Target, a glyoxalase from a Chloroflexota bacterium: MITKLTHVTLMVQDQEEAANWFMENLGLIKVSDSPMGENARWVTLGIQNQPGLEIILQHYTWGPGDATEAGRAARIGKEQGFIFQVDDCHKMTAEMKTKGVKFVMEPSDFPWGIQAMFLDLYGNCHSLSQPPSQA

Starting design, a 78-residue minibinder: LSAEFWRERFDSVGDDPDSRKAFIRLAVENLDDFQEFLRSLFERLVSASGVDLSEEEFYRTFEQLLQTFMVNAPQILR

Co-folded model of the target and the binder:
Amino acid sequence: MITKLTHVTLMVQDQEEAANWFMENLGLIKVSDSPMGENARWVTLGIQNQPGLEIILQHYTWGPGDATEAGRAARIGKEQGFIFQVDDCHKMTAEMKTKGVKFVMEPSDFPWGIQAMFLDLYGNCHSLSQPPSQA
Amino acid sequence: LSAEFWRERFDSVGDDPDSRKAFIRLAVENLDDFQEFLRSLFERLVSASGVDLSEEEFYRTFEQLLQTFMVNAPQILR
């Protein structure tokens, strides 16, 4: 039986630049950064206190043959982003804005929680989601 | 249901769980109207941000907002 989902992928232009962006602006942590064969690197990020789920930062040149490289490059900035749960959406947004992160939707209080949406370094849109307090 | 009705119901939601549950139940029972209301609200929120989105980018990000509703609504209705 399936036991876990362990990895999701984000296509990137530069693995070090992307890792630094997510670490500095979202507080993600680097889990893996090692050579992978002759011309590639294995770079993954994780979330503190959520072991077992990693985001692969896949360089667009890594993949089967040259024929698919253009397709991978075209995904950069055109992907569905992630939904990150946060404990304090307003505070997290304020901190991210001081670092220059662009928000397409400021923290807004919906009946299902406080939501905000921001652009990453490539223009992919991700969400911050603060669920309502359970009372 | 009119846009005015949805706006009034949305603005009247308080912090209490029963108020939030009632709105979410109404949204689930009237999904097409709710989605159009939310799209219009999202358009104004994005406009206020000053970030220009293409039509494709707008709908891709709107779909993500709808996903936040779907992620949280079952837990609230429980």

The site was a largely hydrophobic stretch of target strands, including Ile83, Gln115, Met117 and Cys125 to Ser127, bordered by loops bearing Val104, Met105 and Asp109 to Trp112. Binder helix 4 lay across the strands, while the other helices mainly met the loops. All structures and binding effects were computed, not measured, and may be mistaken. Each mutant was built on and compared with the running best, initially the starting design. Residues below are the binder's unless assigned to the target.

I24T was predicted to impair binding. Ile24, in helix 2, had packed against target Pro111 and Trp112, whereas the smaller, more polar threonine made no lasting contact. Lost hydrophobic cover of this loop may have been the cost in this background. The mutation was not kept.

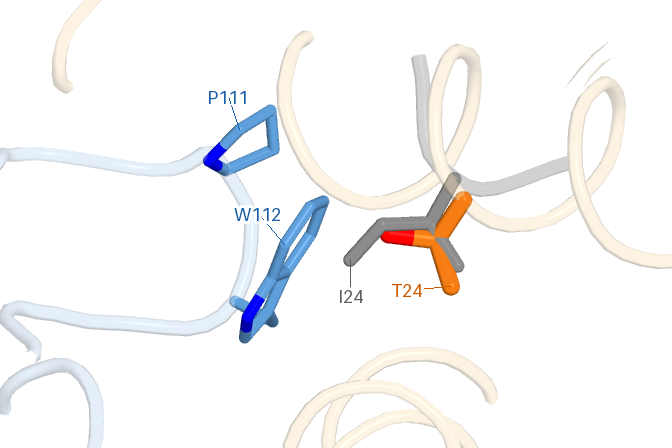
I24T beside target Pro111 and Trp112, with the old side chain gray, the new one orange and target residues blue. Throughout, dashed lines are the polar contacts of just the one model drawn; the discussion ignores those that don't recur across predictions.

From what the model said, D15Q+R20I+V51W+F69I likely diminished binding greatly. Gln15 removed a like-charge pairing with target Asp109, but Ile20 gave up arginine's salt bridge to that residue and its hydrogen bonds to the backbone of target Phe110 and Pro111. Trp51 reached further along the target's Val104 loop, and Ile69 still met target Trp112. The lost polar contacts may have mattered, but no mutation was isolated, and all were dropped.

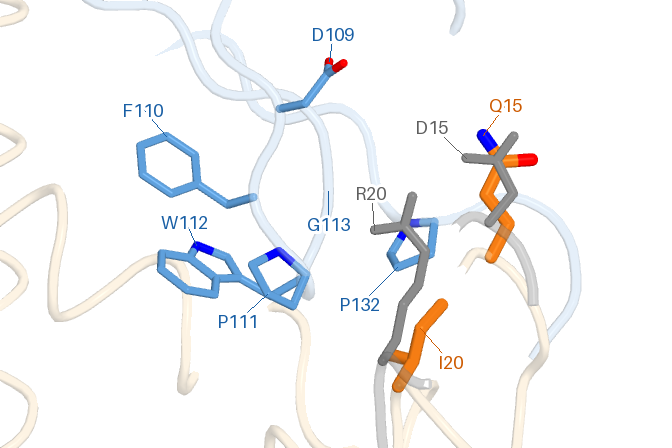
R20I and D15Q near target Asp109, Phe110 and Pro111.

The predicted binding call for V71F was no change. In helix 4, phenylalanine reached target Ile83, which valine had not steadily touched. Meanwhile Gln64 lost its hydrogen bond to target Gly81 and some packing, possibly offsetting the new contact. The starting design remained the running best.

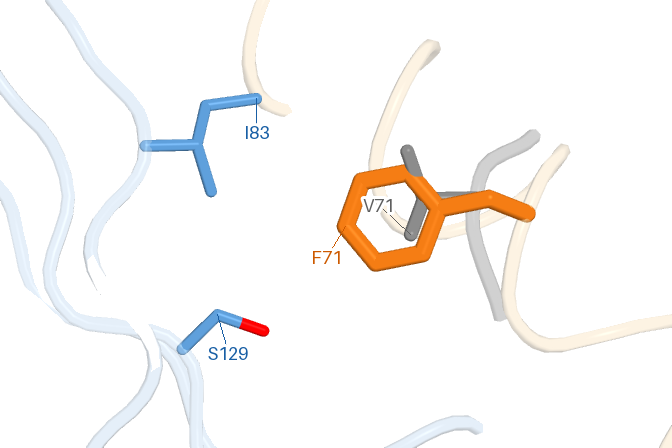
V71F with target Ile83 and Ser129.

Modeling suggested that, upon V13I+L45I+S49F+R60M, the binder lost much of its affinity. Both isoleucines preserved the earlier packing. Phe49, in helix 3, lay against target Met105 and Glu106 but could not reproduce serine's hydrogen bond to the backbone of target Val104, and Met60 only grazed target Lys78, where arginine had packed. Either loss could have contributed, and the set was discarded.

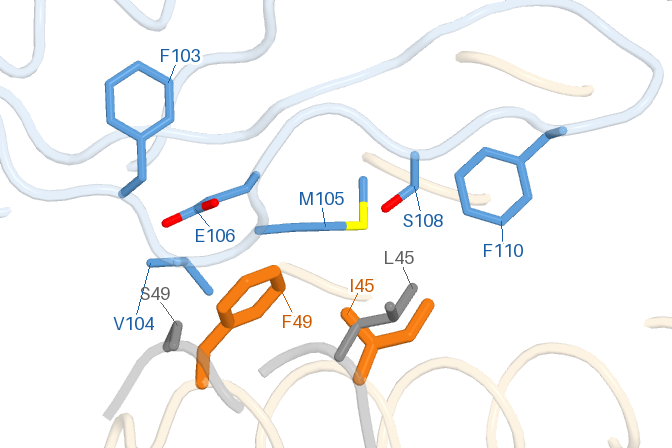
S49F and L45I near target Val104, Met105, Glu106 and Phe110.

F23V+V46F+Q64H+N72M was predicted to impair binding severely. Gln64 had hydrogen-bonded to the backbone of target Gly81, Cys125 and Ser127, and histidine retained bonds only to the last of these. Met72 lost asparagine's bond to the backbone of target Trp112. Val23 still met target Pro111 and Phe46 packed on target Val104, so weaker polar anchoring of helix 4 was a plausible cause. None was retained.

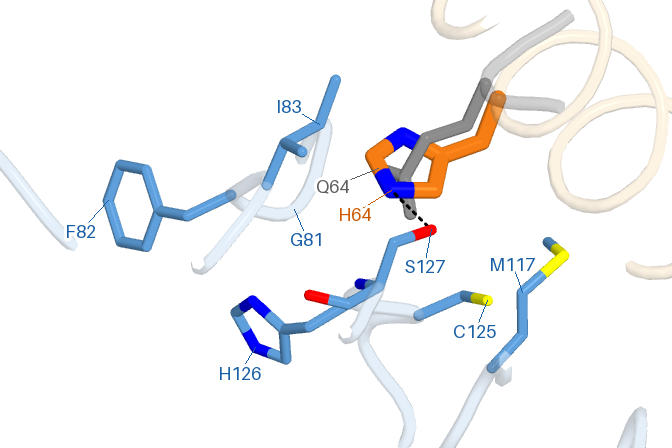
Q64H among target Gly81, Cys125, His126 and Ser127.

According to the model, F34T likely diminished binding. Phe34, in helix 3, had rested on target Trp112, and threonine made no sustained contact. A short polar side chain apparently could not replace a large ring against the indole, and Phe34 stayed.

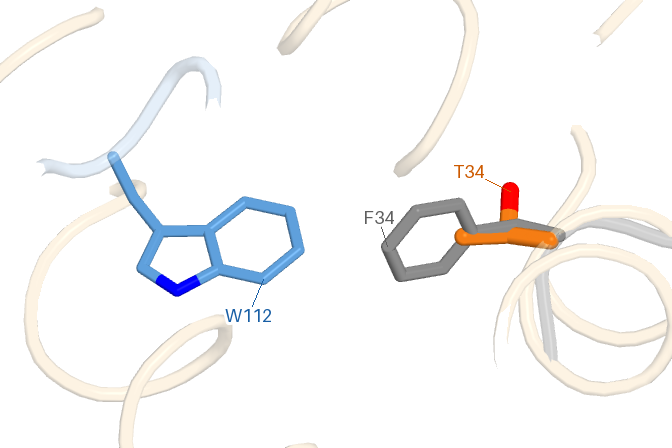
F34T beside target Trp112.

The computed call for F10Y+I24T+F69L+I76V was a gain in binding. Tyr10 kept target Pro111, Leu69 and Val76 still packed on target Trp112, and Thr24 only brushed that loop. Elsewhere, Asn72 reached target Pro131, Gln75 bonded to the backbone of target Pro132, and Thr68 bonded to target Gln115, as it also had in several mutants predicted to be weaker. Smaller side chains may have let helix 4 settle differently. Since I24T alone had been unfavorable, its partners evidently outweighed or altered its effect. This mutant became the running best.

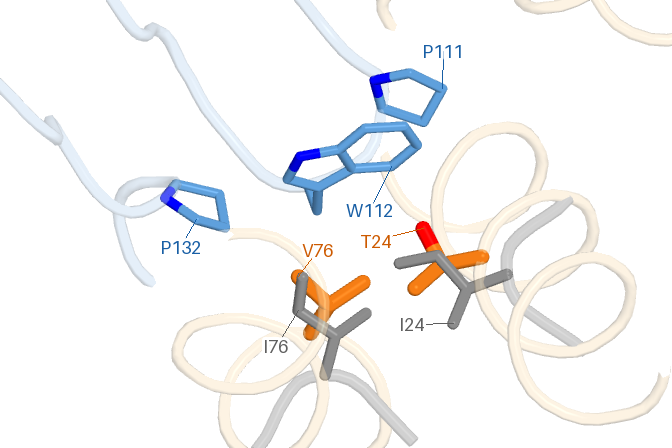
I76V and I24T around target Pro111, Trp112 and Pro132.

Modeling suggested that, upon Y10R+S49Y+L65M+T68Q, the binder lost affinity sharply. No reliable bound arrangement emerged, so the new contacts could not be read. The replaced residues had spanned the site, with Tyr10 on target Pro111, Ser49 on target Val104, Leu65 on target Phe110 and Thr68 on target Gln115. The cause remained unresolved, and the set was dropped.

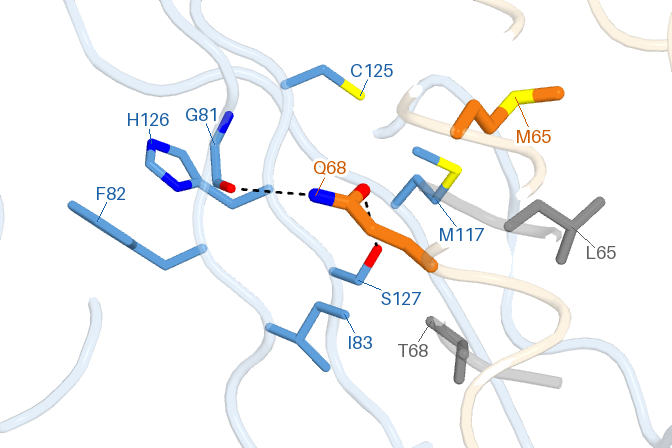
T68Q and L65M near target Ile83, Met117 and Ser127.

R20W+T61F+L69M was predicted to impair binding greatly. Trp20 stayed on target Pro111 but lost the salt bridge to target Asp109 and the backbone bond to target Phe110. Phe61 extended from target Cys125 to target Val104 and Leu119, while Met69 remained on target Trp112. The ring at position 61 may have crowded helix 4 against the strands, although the loss of arginine could also have been responsible. The running best stood.

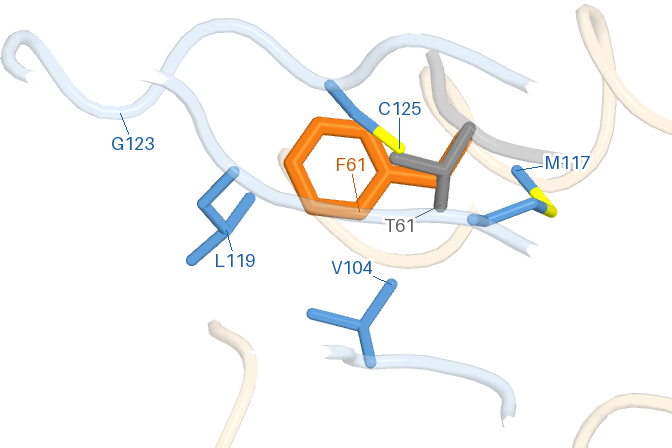
T61F among target Val104, Leu119 and Cys125.

By the model's account, L69F+V71F+Q75I likely enhanced binding. Phe69 restored a ring against target Trp112, Phe71 reached target Ile83, and Ile75 exchanged a backbone hydrogen bond for packing on target Pro132, which Asn72 now also touched. Broader hydrophobic coverage by helix 4 could explain the result, though V71F alone had been neutral earlier and no single mutation could be credited. All three were carried forward.

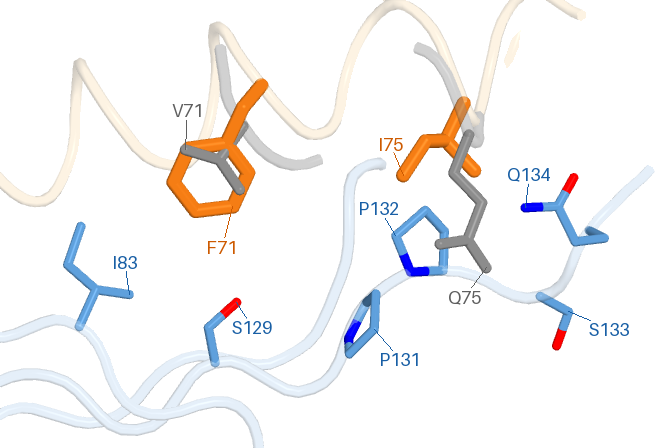
Q75I and V71F near target Ile83, Pro132 and Gln134.

The predicted call for Q35K+S40E+N72M was a large loss of binding. Positions 35 and 40, in helix 3, had no stable target contact before or after. Met72 packed on target Trp112 and Pro131 but lacked the backbone hydrogen bond, and Ile75 and Val76 left target Pro132. This pointed toward position 72 without excluding an effect of the new charges. The set was not kept.

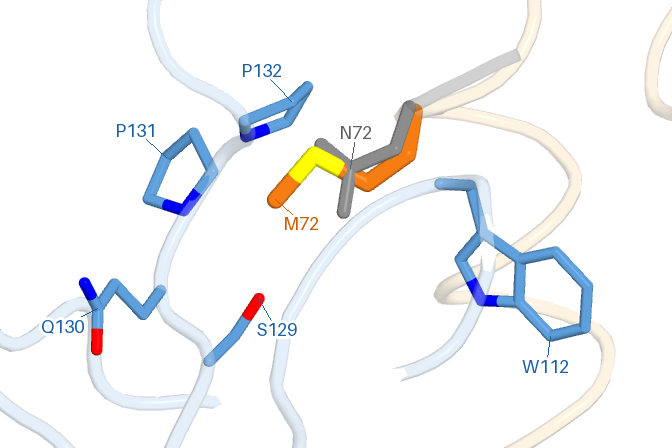
N72M with target Trp112, Pro131 and Pro132.

Modeling suggested that, upon R60V+F69L+N72V+I75V, the binder lost a great deal of affinity. Val60 abandoned target Lys78 and Gln80, Val72 could not bond to the backbone of target Trp112, and Val75 left target Pro132, although Leu69 preserved its packing. Gln64 and Thr68 also lost hydrogen bonds, suggesting that helix 4 had loosened along its length. These mutations were discarded.

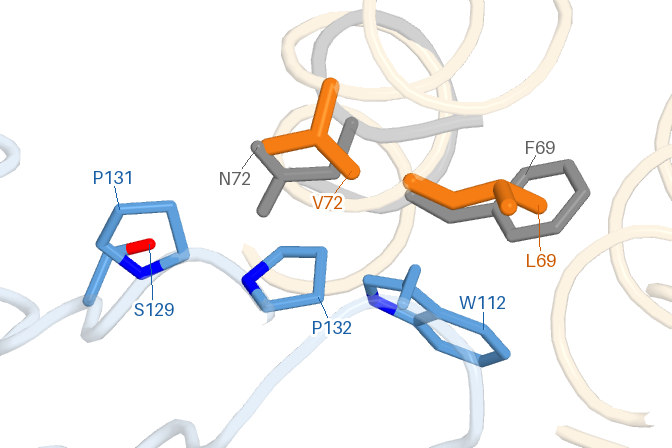
N72V and F69L near target Trp112 and Pro132.

R44E+L65H+N72M was predicted to impair binding severely. Position 44 stayed clear of the target. His65 touched target Met105 and Met117 as well as Phe110, but placed a polar ring in hydrophobic surroundings, and Met72 again lacked the backbone bond. Arg20 regained a salt bridge to target Asp109, evidently without compensating. The running best was unchanged.

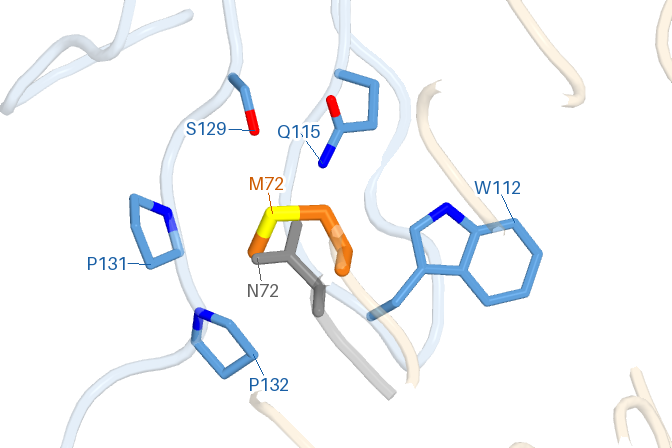
N72M near target Trp112, Gln115 and Pro132.

From what the model said, N72M alone likely diminished binding greatly. Methionine still packed on target Trp112 and shifted from target Pro132 to Pro131, but its side chain could not replace the amide's hydrogen bond to the target backbone. That bond therefore appeared more valuable than hydrophobic bulk here, and its loss could account for much of the decline in earlier mutants carrying N72M. Asn72 was retained.

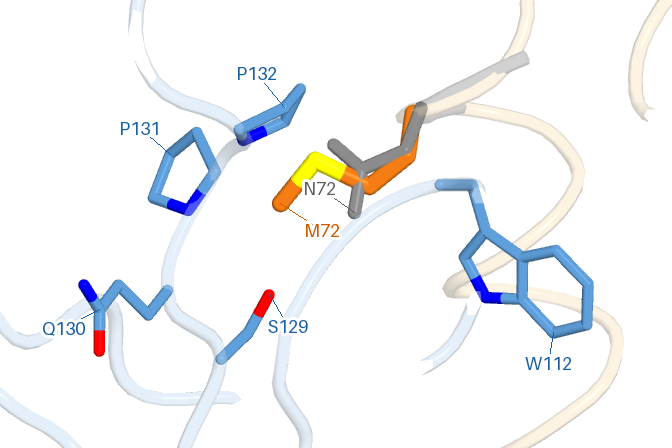
N72M beside target Trp112, Ser129, Pro131 and Pro132.

The computed call for Y10F+T61A+Q64L+N72M was a loss of binding. Phe10 matched tyrosine's contacts, and Ala61 kept target Cys125 while leaving target Met117. Leu64 traded hydrogen bonds to target Cys125 and Ser127 for packing on target Gln80 and Ile83, and Met72 lacked its backbone bond. The decline was smaller than with N72M alone, so something among the other mutations seemed to soften it. The set was dropped.

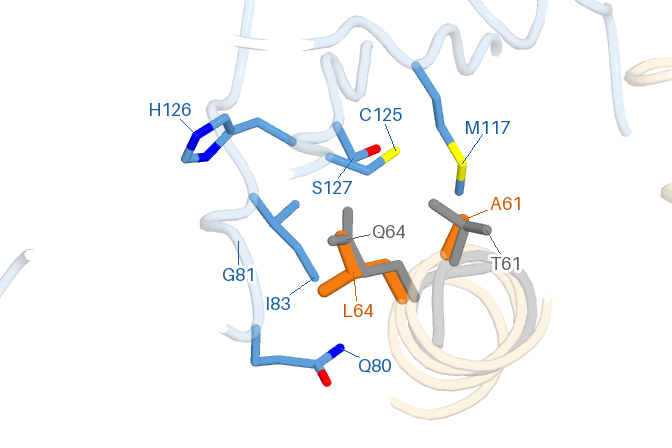
Q64L and T61A near target Ile83, Met117, Cys125 and Ser127.

Modeling suggested that, upon V13I+L38W+T61W+V76F, the binder lost affinity steeply. Trp38 added target Phe110, Phe76 added target Pro111, and Trp61 spread onto target Val104 and Leu119. However, Ile13 only skimmed target Pro111, Tyr10 left it, and Arg60 lost target Gln80. The larger side chains may have displaced their neighbors, consistent with the earlier mutant bearing a ring at position 61. None was kept.

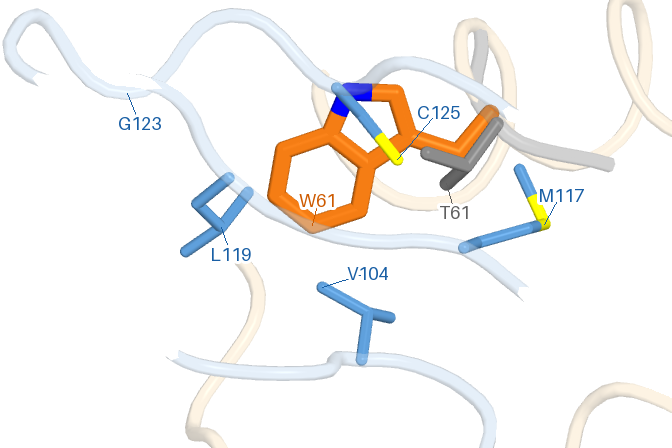
T61W among target Val104, Met117, Leu119 and Cys125.

T61A was predicted to improve binding. Alanine kept the packing on target Cys125 and gave up that on target Met117, with no new contact to explain the gain. It favors helices more than threonine does and avoids burying a hydroxyl, so it may have suited this close approach to the strands. That reading also fitted the poor predictions for mutants with Phe61 or Trp61. This mutant became the running best.

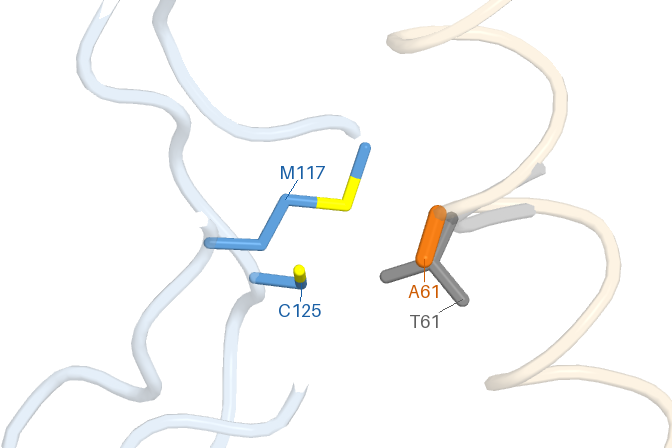
T61A with target Met117 and Cys125.

According to the model, F42L+Q64L+L65H+R78Q likely diminished binding greatly. Leu42 kept target Met117 but lost target Met105. Leu64 packed broadly on the strands yet forfeited the hydrogen bonds to target Cys125 and Ser127, and Ala61 lost its contact. His65 bonded to target Gln115 but again sat among hydrophobic residues, while position 78 remained peripheral. The individual costs could not be separated, and the set was discarded.

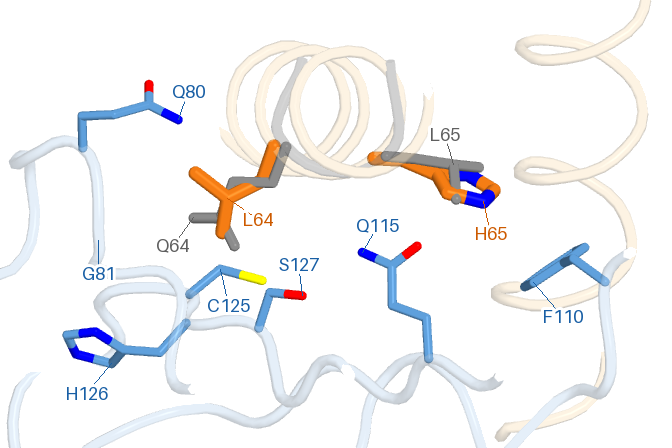
Q64L and L65H near target Phe110, Gln115, Cys125 and Ser127.

The best design overall carried F10Y+I24T+T61A+V71F+Q75I+I76V. It was predicted to bind far better than the starting design, with a confidently modeled interface.

Final design: LSAEFWRERYDSVGDDPDSRKAFTRLAVENLDDFQEFLRSLFERLVSASGVDLSEEEFYRAFEQLLQTFMFNAPIVLR

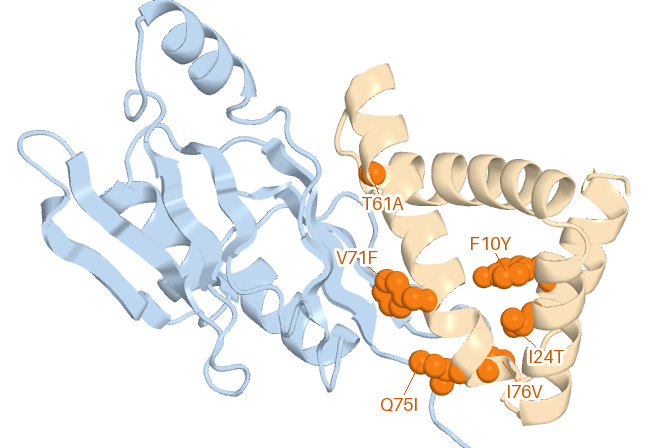
The final complex, with the target pale blue, the binder pale orange and side chains that differ from the start as orange spheres.

The predictions favored a hydrophobic interface anchored by polar residues on helix 4. The clearest requirement was the amide of Asn72, bonded to the backbone of target Trp112. Gln64 bonding to target Cys125 and Ser127, Thr68 to target Gln115, and Ser49 to target Val104 also appeared worth preserving, as did Arg20 and Arg60, although these were changed only in combinations. Position 61 favored a small side chain over target Cys125.

Around these anchors, the favored design covered target Trp112 with Phe34, Leu38, Phe69 and Val76, and target Pro111 with Tyr10, Val13, Arg20 and Phe23. Phe42, Leu45 and Leu65 supplied hydrophobic packing over target Met105, Phe110 and Met117, while Phe71 and Ile75 extended it to target Ile83 and Pro132. The predictions argued against hydrophobic replacements for Asn72, against a small polar residue at position 34 and, less directly, against replacing Gln64 or placing histidine at 65 or large rings at 61. Added contacts alone did not reliably bring a predicted gain.